The target is a bacterial glutaredoxin: MSPLLCYTGEFLVPRIKLYTTKSCPFCIAAKNLLKINNLRFEEIDLTSRAELRLEISTKYNWRTVPLIIIDDKFIGGFDELNRLNNEGRLV

The starting antibody Fv, with VH and VL each numbered sequentially: VH: QVQLVQSGAEVKKPGASVKVSCKASGYSYLDPDTNWMRQAPGQGLEWMGWIDDNSGKTTYADKFQGRVTFTLDTSISTAYMELSRLRSDDTAVYYCARRQEDSSPINFAKWGQGTLVTVSS VL: DVVMTQSPLSLPVTLGQPASISCRSSQSLLKYNIFNYLHWYLQKPGQSPQLLIYLASNRHWGVPDRFSGSGSGTDFTLKISRVEAEDVGVYYCMQSLQLPPTFGQGTKLEIK

Predicted complex (target, then binder):
Amino acid sequence: MSPLLCYTGEFLVPRIKLYTTKSCPFCIAAKNLLKINNLRFEEIDLTSRAELRLEISTKYNWRTVPLIIIDDKFIGGFDELNRLNNEGRLV
Amino acid sequence: QVQLVQSGAEVKKPGASVKVSCKASGYSYLDPDTNWMRQAPGQGLEWMGWIDDNSGKTTYADKFQGRVTFTLDTSISTAYMELSRLRSDDTAVYYCARRQEDSSPINFAKWGQGTLVTVSS
Amino acid sequence: DVVMTQSPLSLPVTLGQPASISCRSSQSLLKYNIFNYLHWYLQKPGQSPQLLIYLASNRHWGVPDRFSGSGSGTDFTLKISRVEAEDVGVYYCMQSLQLPPTFGQGTKLEIK
Repeated sequence: MSPLLCYTGEFLVPRIKLYTTKSCPFCIAAKNLLKINNLRFEEIDLTSRAELRLEISTKYNWRTVPLIIIDDKFIGGFDELNRLNNEGRLV
Repeated sequence: QVQLVQSGAEVKKPGASVKVSCKASGYSYLDPDTNWMRQAPGQGLEWMGWIDDNSGKTTYADKFQGRVTFTLDTSISTAYMELSRLRSDDTAVYYCARRQEDSSPINFAKWGQGTLVTVSS
Repeated sequence: DVVMTQSPLSLPVTLGQPASISCRSSQSLLKYNIFNYLHWYLQKPGQSPQLLIYLASNRHWGVPDRFSGSGSGTDFTLKISRVEAEDVGVYYCMQSLQLPPTFGQGTKLEIK
């Protein structure tokens, strides 16, 4: 028997990580902004994951989604991402 | 899912004060902002202000500045609104409300059941 | 303060027919050229307000798809495609872009 699941963690991890929920218009806007700039990202869906959401919110002292991390640095939410984009600092 | 339960109806005389409670019960994973609104008979809704549950910072609508005080007891998940020097035109249903938990902007997705305050001589 | 103006103020509707409510703001509610900070509430008789639509066009969880919101900037519309008996009550628009948040006067929907 081969442990096929040992290969599932070999992905190249994108430099951008988003914590989101399903019914979040700002999350959709953030993803669209990244896609139009041809930037890849990892999405972590917090819908119905209350304990994880509390853990992440506490870790970053940030209570809303999207919660955005670039190059392992927490940057904030959509406002901050949009500002970086407008300043030409996203690409 | 969060539910907001308010204290019962009050009858007050002019010049008195009233303190309305708003207890958050049920499922909650975020520190709430507690907003307060009122609705006088035959009138629309009026925002009175809010309290930031994280910092305790308050913002009062200009109309109520100096007469209203918001406080918290975080140990029992309860916010309070106290309105002093009551007048007959303070007769209204008073509501607490919280924003939508899923990071929506300030919209009032969760409302208490309302507390009728009647001010009469 | 941003003034919110609803029309009509009274809206008698036949069951099963469509209804439309207009809301106008004294200032644009559009931010980031994307989001309109305009929300719709229904207050059923004897109840507290309930959120129907947020950010102009997004249905809140559990709201039937016969409710829809549209508009941008200063002009917004709530539509009910087929009115049901449970839709009776007062509809309010509210802006949350500027402090203080402000509500329209309300539109009372009744079955005629």

All structures and binding outcomes described here are computed predictions, not measurements.

What happens with VH P105T + VL Y32R, given that VH Pro105 rests on target Phe26, while VL Tyr32 lies against target Phe78 and hydrogen-bonds to target Asp79? The modelled interface deteriorates sharply, so the starting design remains the parent, the best design so far. The mutant has no reliable pose to explain this, and neither substitution can be blamed alone.

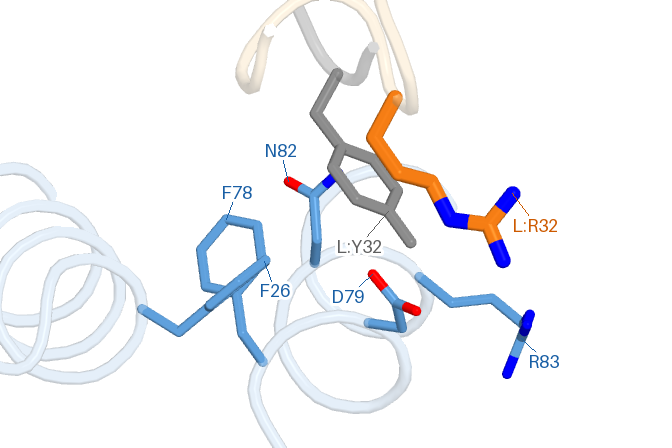
VL Y32R near target Phe78 and Asp79, with the old side chain gray, the new one orange and target residues blue. These views use one predicted model apiece and draw its polar contacts as dashes; some don't hold up in repeat predictions, and the text doesn't count them.

How does VH S103L+S104D fare in CDR-H3, where Ser103 grazes target Phe26 and Thr64 and VH Ser104 has no lasting contact? It outperforms the parent in silico and takes its place. Both new residues brush target Thr64, the leucine also grazes target Pro25, and VL Tyr54 loses its hydrogen bond to the backbone of target Ser23. Such light contacts do not explain the gain.

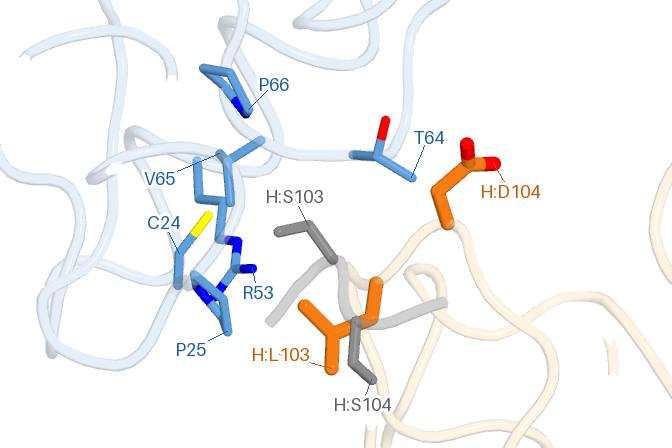
VH S103L+S104D beside target Cys24, Pro25, Thr64 and Val65.

VH Arg99 sits close to the like charge of target Arg63, and VL Asn58 just reaches target Pro25, so what does VH R99Q + VL N58L do? The pair is predicted to strengthen binding and is carried forward. VH Gln99 makes no stable contact, and VL Leu58 settles on target Pro25, while VH Pro105 and VL Tyr54 lose their packing. Relief of charge repulsion, better nonpolar cover for the proline, or both could be responsible.

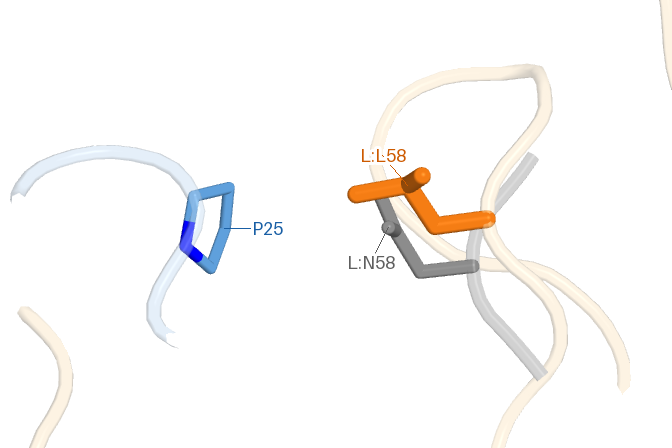
VL N58L next to target Pro25.

In CDR-L1, VL Tyr32 lies along target Phe78, Asp79 and Asn82 and hydrogen-bonds to the aspartate. What follows from VL Y32T? The mutant underperforms by a wide margin in silico. Threonine keeps only the contact with target Phe78, and gains elsewhere, including a salt bridge from VL Lys31 to target Asp79, do not compensate. It is probably too short to span this stretch of helix or place its hydroxyl where tyrosine does.

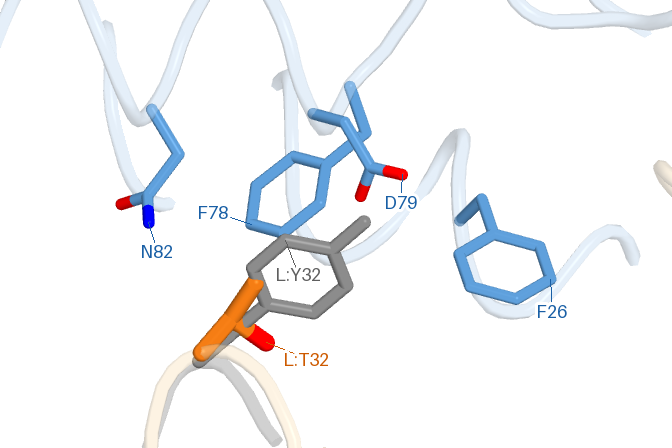
VL Y32T with target Phe26, Phe78, Asp79 and Asn82.

What comes of VH N54W, at a CDR-H2 asparagine that leans on target Arg63? Predicted binding is about the same, and the parent stays. Tryptophan keeps that contact and also reaches target Ser57 and Asn61. Touching more of the target is not necessarily an advantage, and this extra surface seems to offer little.

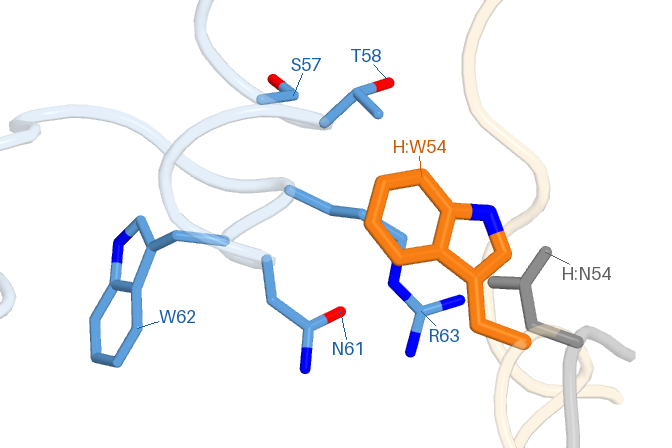
VH N54W among target Ser57, Asn61 and Arg63.

VL Phe35 nestles against the helical target residues Pro25, Phe26 and Ala29. How does the design respond to VL F35W? The substitution is predicted to weaken binding greatly and is dropped. No dependable pose emerges, so one can only suspect that the larger indole ring fits poorly where a phenyl ring sits well.

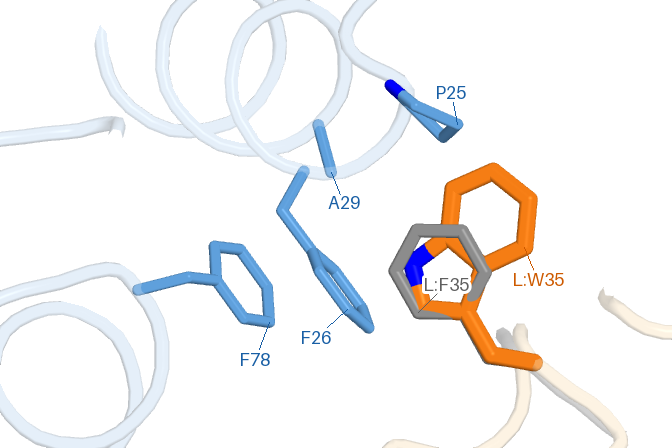
VL F35W with target Pro25, Phe26, Ala29 and Phe78.

What if VH N54Q lengthens the amide side chain that rests on target Arg63? The mutant is level with the parent in silico and is not kept. Glutamine only skims target Asn61 and Arg63, while VH Tyr27 gains contact with target Ala50 and VH Tyr29 leaves target Leu54. Since tryptophan is also neutral, the exact packing here appears to matter little.

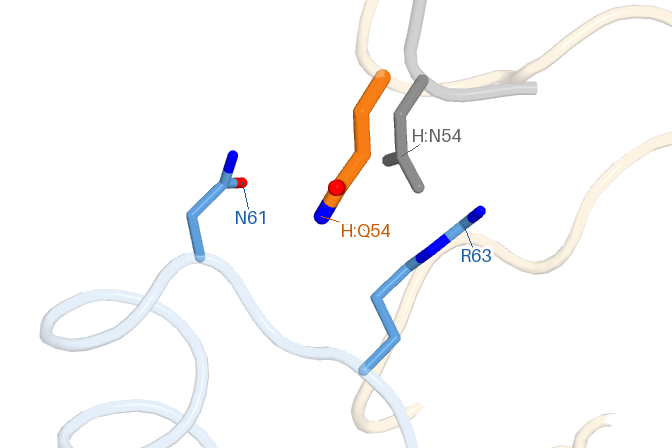
VH N54Q near target Asn61 and Arg63.

VH Asp52 forms a salt bridge with target Arg63, the residue that VH Asn54 also touches. Where does VH D52W+N54D lead? The modelled interface deteriorates, and the parent stands. VH Trp52 finds no steady partner, and VH Asp54 hardly meets the arginine. Loss of the salt bridge is a plausible cause, with the new carboxylate failing to replace it, although neither substitution is tested alone.

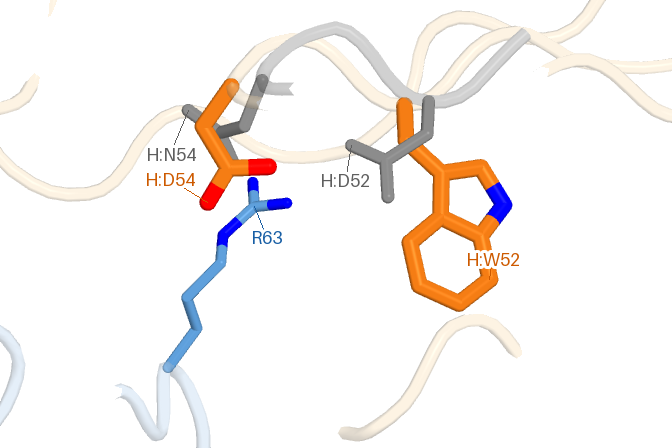
VH D52W+N54D around target Arg63.

With VH Leu103 now lying against target Cys24 and Pro25, what is the effect of VH L103N? The modelled interface holds roughly steady, and leucine stays. Asparagine lightly contacts target Pro25, Phe26 and Thr64. Among other shifts, VH Asp102 gains a hydrogen bond to target Thr21 and VH Pro105 returns to target Phe26. These may offset the lost packing, or the leucine may simply contribute little.

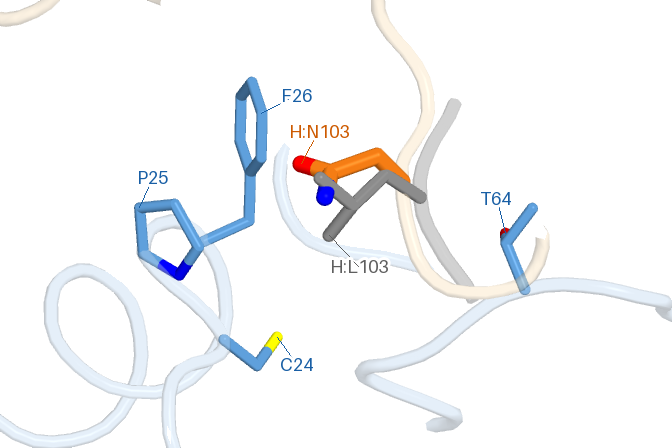
VH L103N beside target Cys24, Pro25, Phe26 and Thr64.

In the parent, VH Pro105 has no persistent contact with the target. What does VH P105L bring? The modelled interface improves greatly, and this mutant becomes the parent. VH Leu105 packs against target Phe26, which VL Leu55 gives up. VH Asp104 also settles on target Thr64, and VL Lys31 pairs with target Asp79. Leucine probably covers the aromatic ring better than proline can, and removing proline's backbone constraint may let the loop adjust.

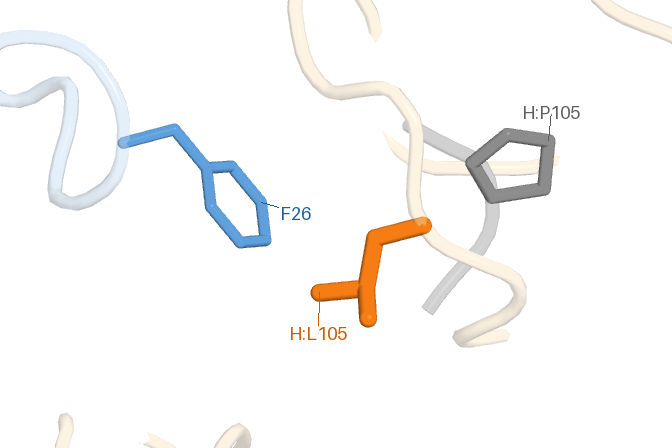
VH P105L next to target Phe26.

Does it matter if VH D31N removes the charge from a CDR-H1 residue that has a backbone hydrogen bond with target Arg63? Predicted binding hardly moves, so the parent is retained. Asparagine makes the same bond, as expected of a backbone interaction. The salt bridge between VL Lys31 and target Asp79 disappears, which suggests that it is not a major support.

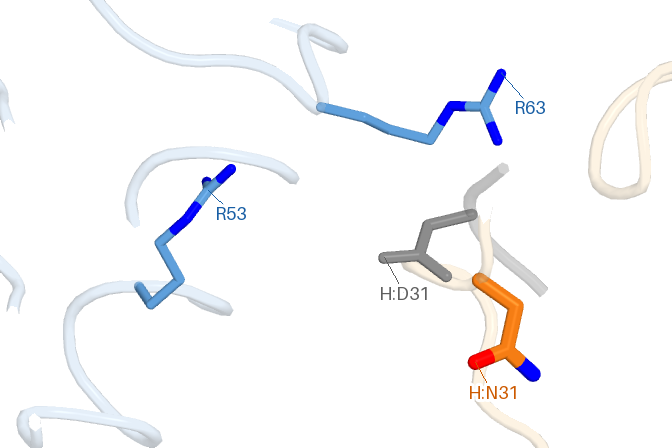
VH D31N with target Arg53 and Arg63.

How does VH N54D + VL F35W perform, changing both the asparagine on target Arg63 and the phenylalanine on target Pro25, Phe26 and Ala29? In silico it underperforms the parent heavily and is set aside. Both new residues keep those contacts, but others rearrange: VH Asp102 trades its salt bridge with target Arg53 for contacts with target Thr21 and Val65, and VL Tyr37 leaves target Phe26. Given its earlier result alone, tryptophan is the likelier cause, perhaps by displacing its neighbours, though the aspartate may contribute.

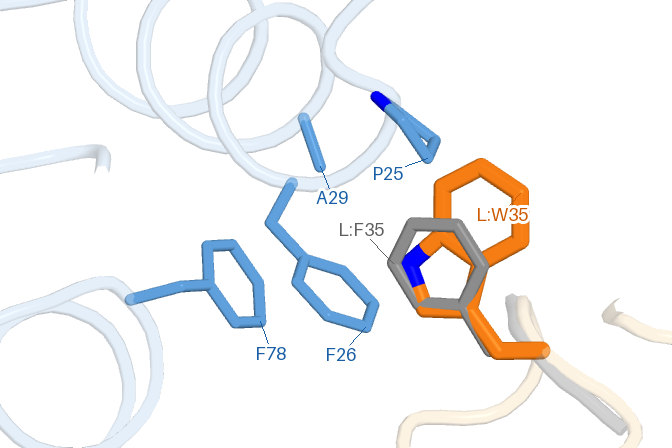
VL F35W amid target Pro25, Phe26, Ala29 and Phe78.

VH Asp104 rests on target Thr64, and VL Phe35 still covers target Pro25, Phe26 and Ala29. What should we expect of VH D104Y + VL F35V? The pair is predicted to weaken binding severely and is not adopted. The mutant cannot be placed on the target with confidence. Valine may leave the nonpolar patch underfilled, or tyrosine may crowd the target loop, but the effects cannot be separated.

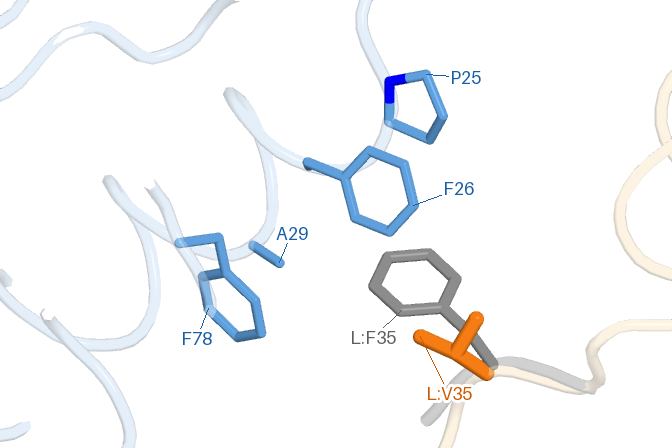
VL F35V, laid onto the parent's pose, with target Pro25, Phe26, Ala29 and Phe78.

What about VL Y32M, which puts a flexible nonpolar chain where tyrosine contacts target Phe78, Asp79 and Asn82 and donates a hydrogen bond? The mutant underperforms in silico, and tyrosine stays. Methionine touches the same residues, and VL Ile34 and Phe35 gain contact with target Phe78, but the hydrogen bond to target Asp79 is gone. The penalty is milder than threonine's on an earlier parent, suggesting that reach is useful and that tyrosine's hydroxyl or ring adds something more.

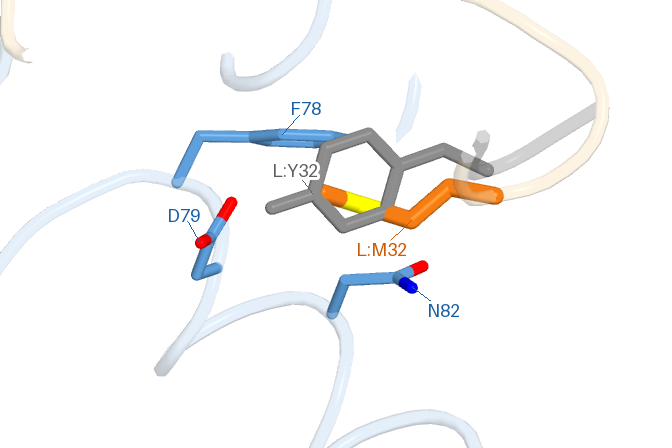
VL Y32M beside target Phe78, Asp79 and Asn82.

VL Leu55 in CDR-L2 sits against target Pro25. How does VL L55D compare with the parent? The modelled interface deteriorates markedly, and the substitution is discarded. There is no trustworthy pose to inspect, but a carboxylate against a proline ring would probably shed its water without gaining a polar partner.

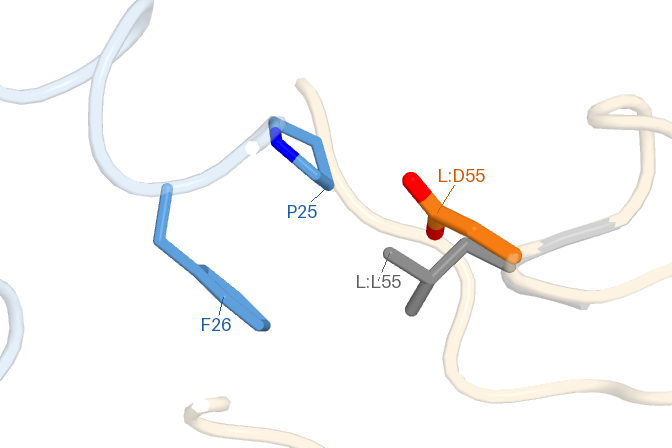
VL L55D, laid onto the parent's pose, with target Pro25 and Phe26.

The best design overall carries VH R99Q+S103L+S104D+P105L and VL N58L. It far outperforms the start in silico and has a confidently predicted interface.

Its sequence: VH: QVQLVQSGAEVKKPGASVKVSCKASGYSYLDPDTNWMRQAPGQGLEWMGWIDDNSGKTTYADKFQGRVTFTLDTSISTAYMELSRLRSDDTAVYYCARQQEDLDLINFAKWGQGTLVTVSS VL: DVVMTQSPLSLPVTLGQPASISCRSSQSLLKYNIFNYLHWYLQKPGQSPQLLIYLASLRHWGVPDRFSGSGSGTDFTLKISRVEAEDVGVYYCMQSLQLPPTFGQGTKLEIK

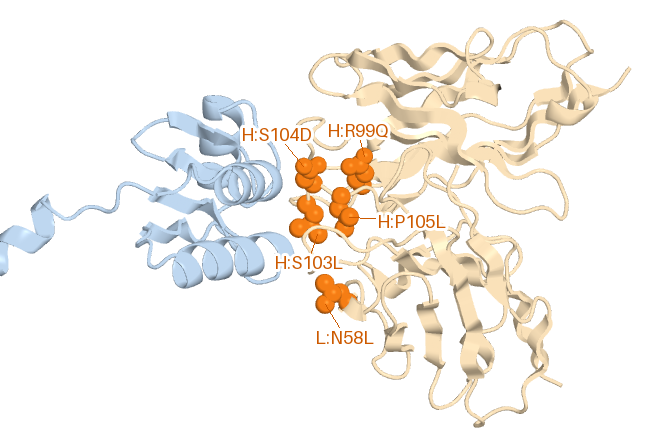
The whole final complex, with the target pale blue, the binder pale orange and the side chains that differ from the start as orange spheres.

Against this target, the predictions favor nonpolar cover for the helical patch of target Pro25, Phe26 and Ala29. That means phenylalanine at VL 35 and leucine at VL 55 and VH 105. Leucines at VL 58 and VH 103 join the patch, though the first is never tested alone and the second can give way to asparagine. Along target Phe78, Asp79 and Asn82, the preferred residue is tyrosine at VL 32, which combines packing with a hydrogen bond.

Around the target's arginines, the predictions favor acidic partners. VH Asp33 and Asp52 pair with target Arg63, and VH Asp102 pairs with target Arg53 while its backbone bonds to that of target Val65. This advice rests on modelled contacts and combined substitutions, as does the preference for neutral glutamine at VH 99. VH 31 accepts asparagine, and VH 54 accepts glutamine or tryptophan.

The predictions argue against tryptophan at VL 35, threonine or methionine at VL 32, and a negative charge at VL 55. Less directly, they also discourage shrinking VL Phe35, giving up VH Asp52, or placing a positive charge beside target Arg63.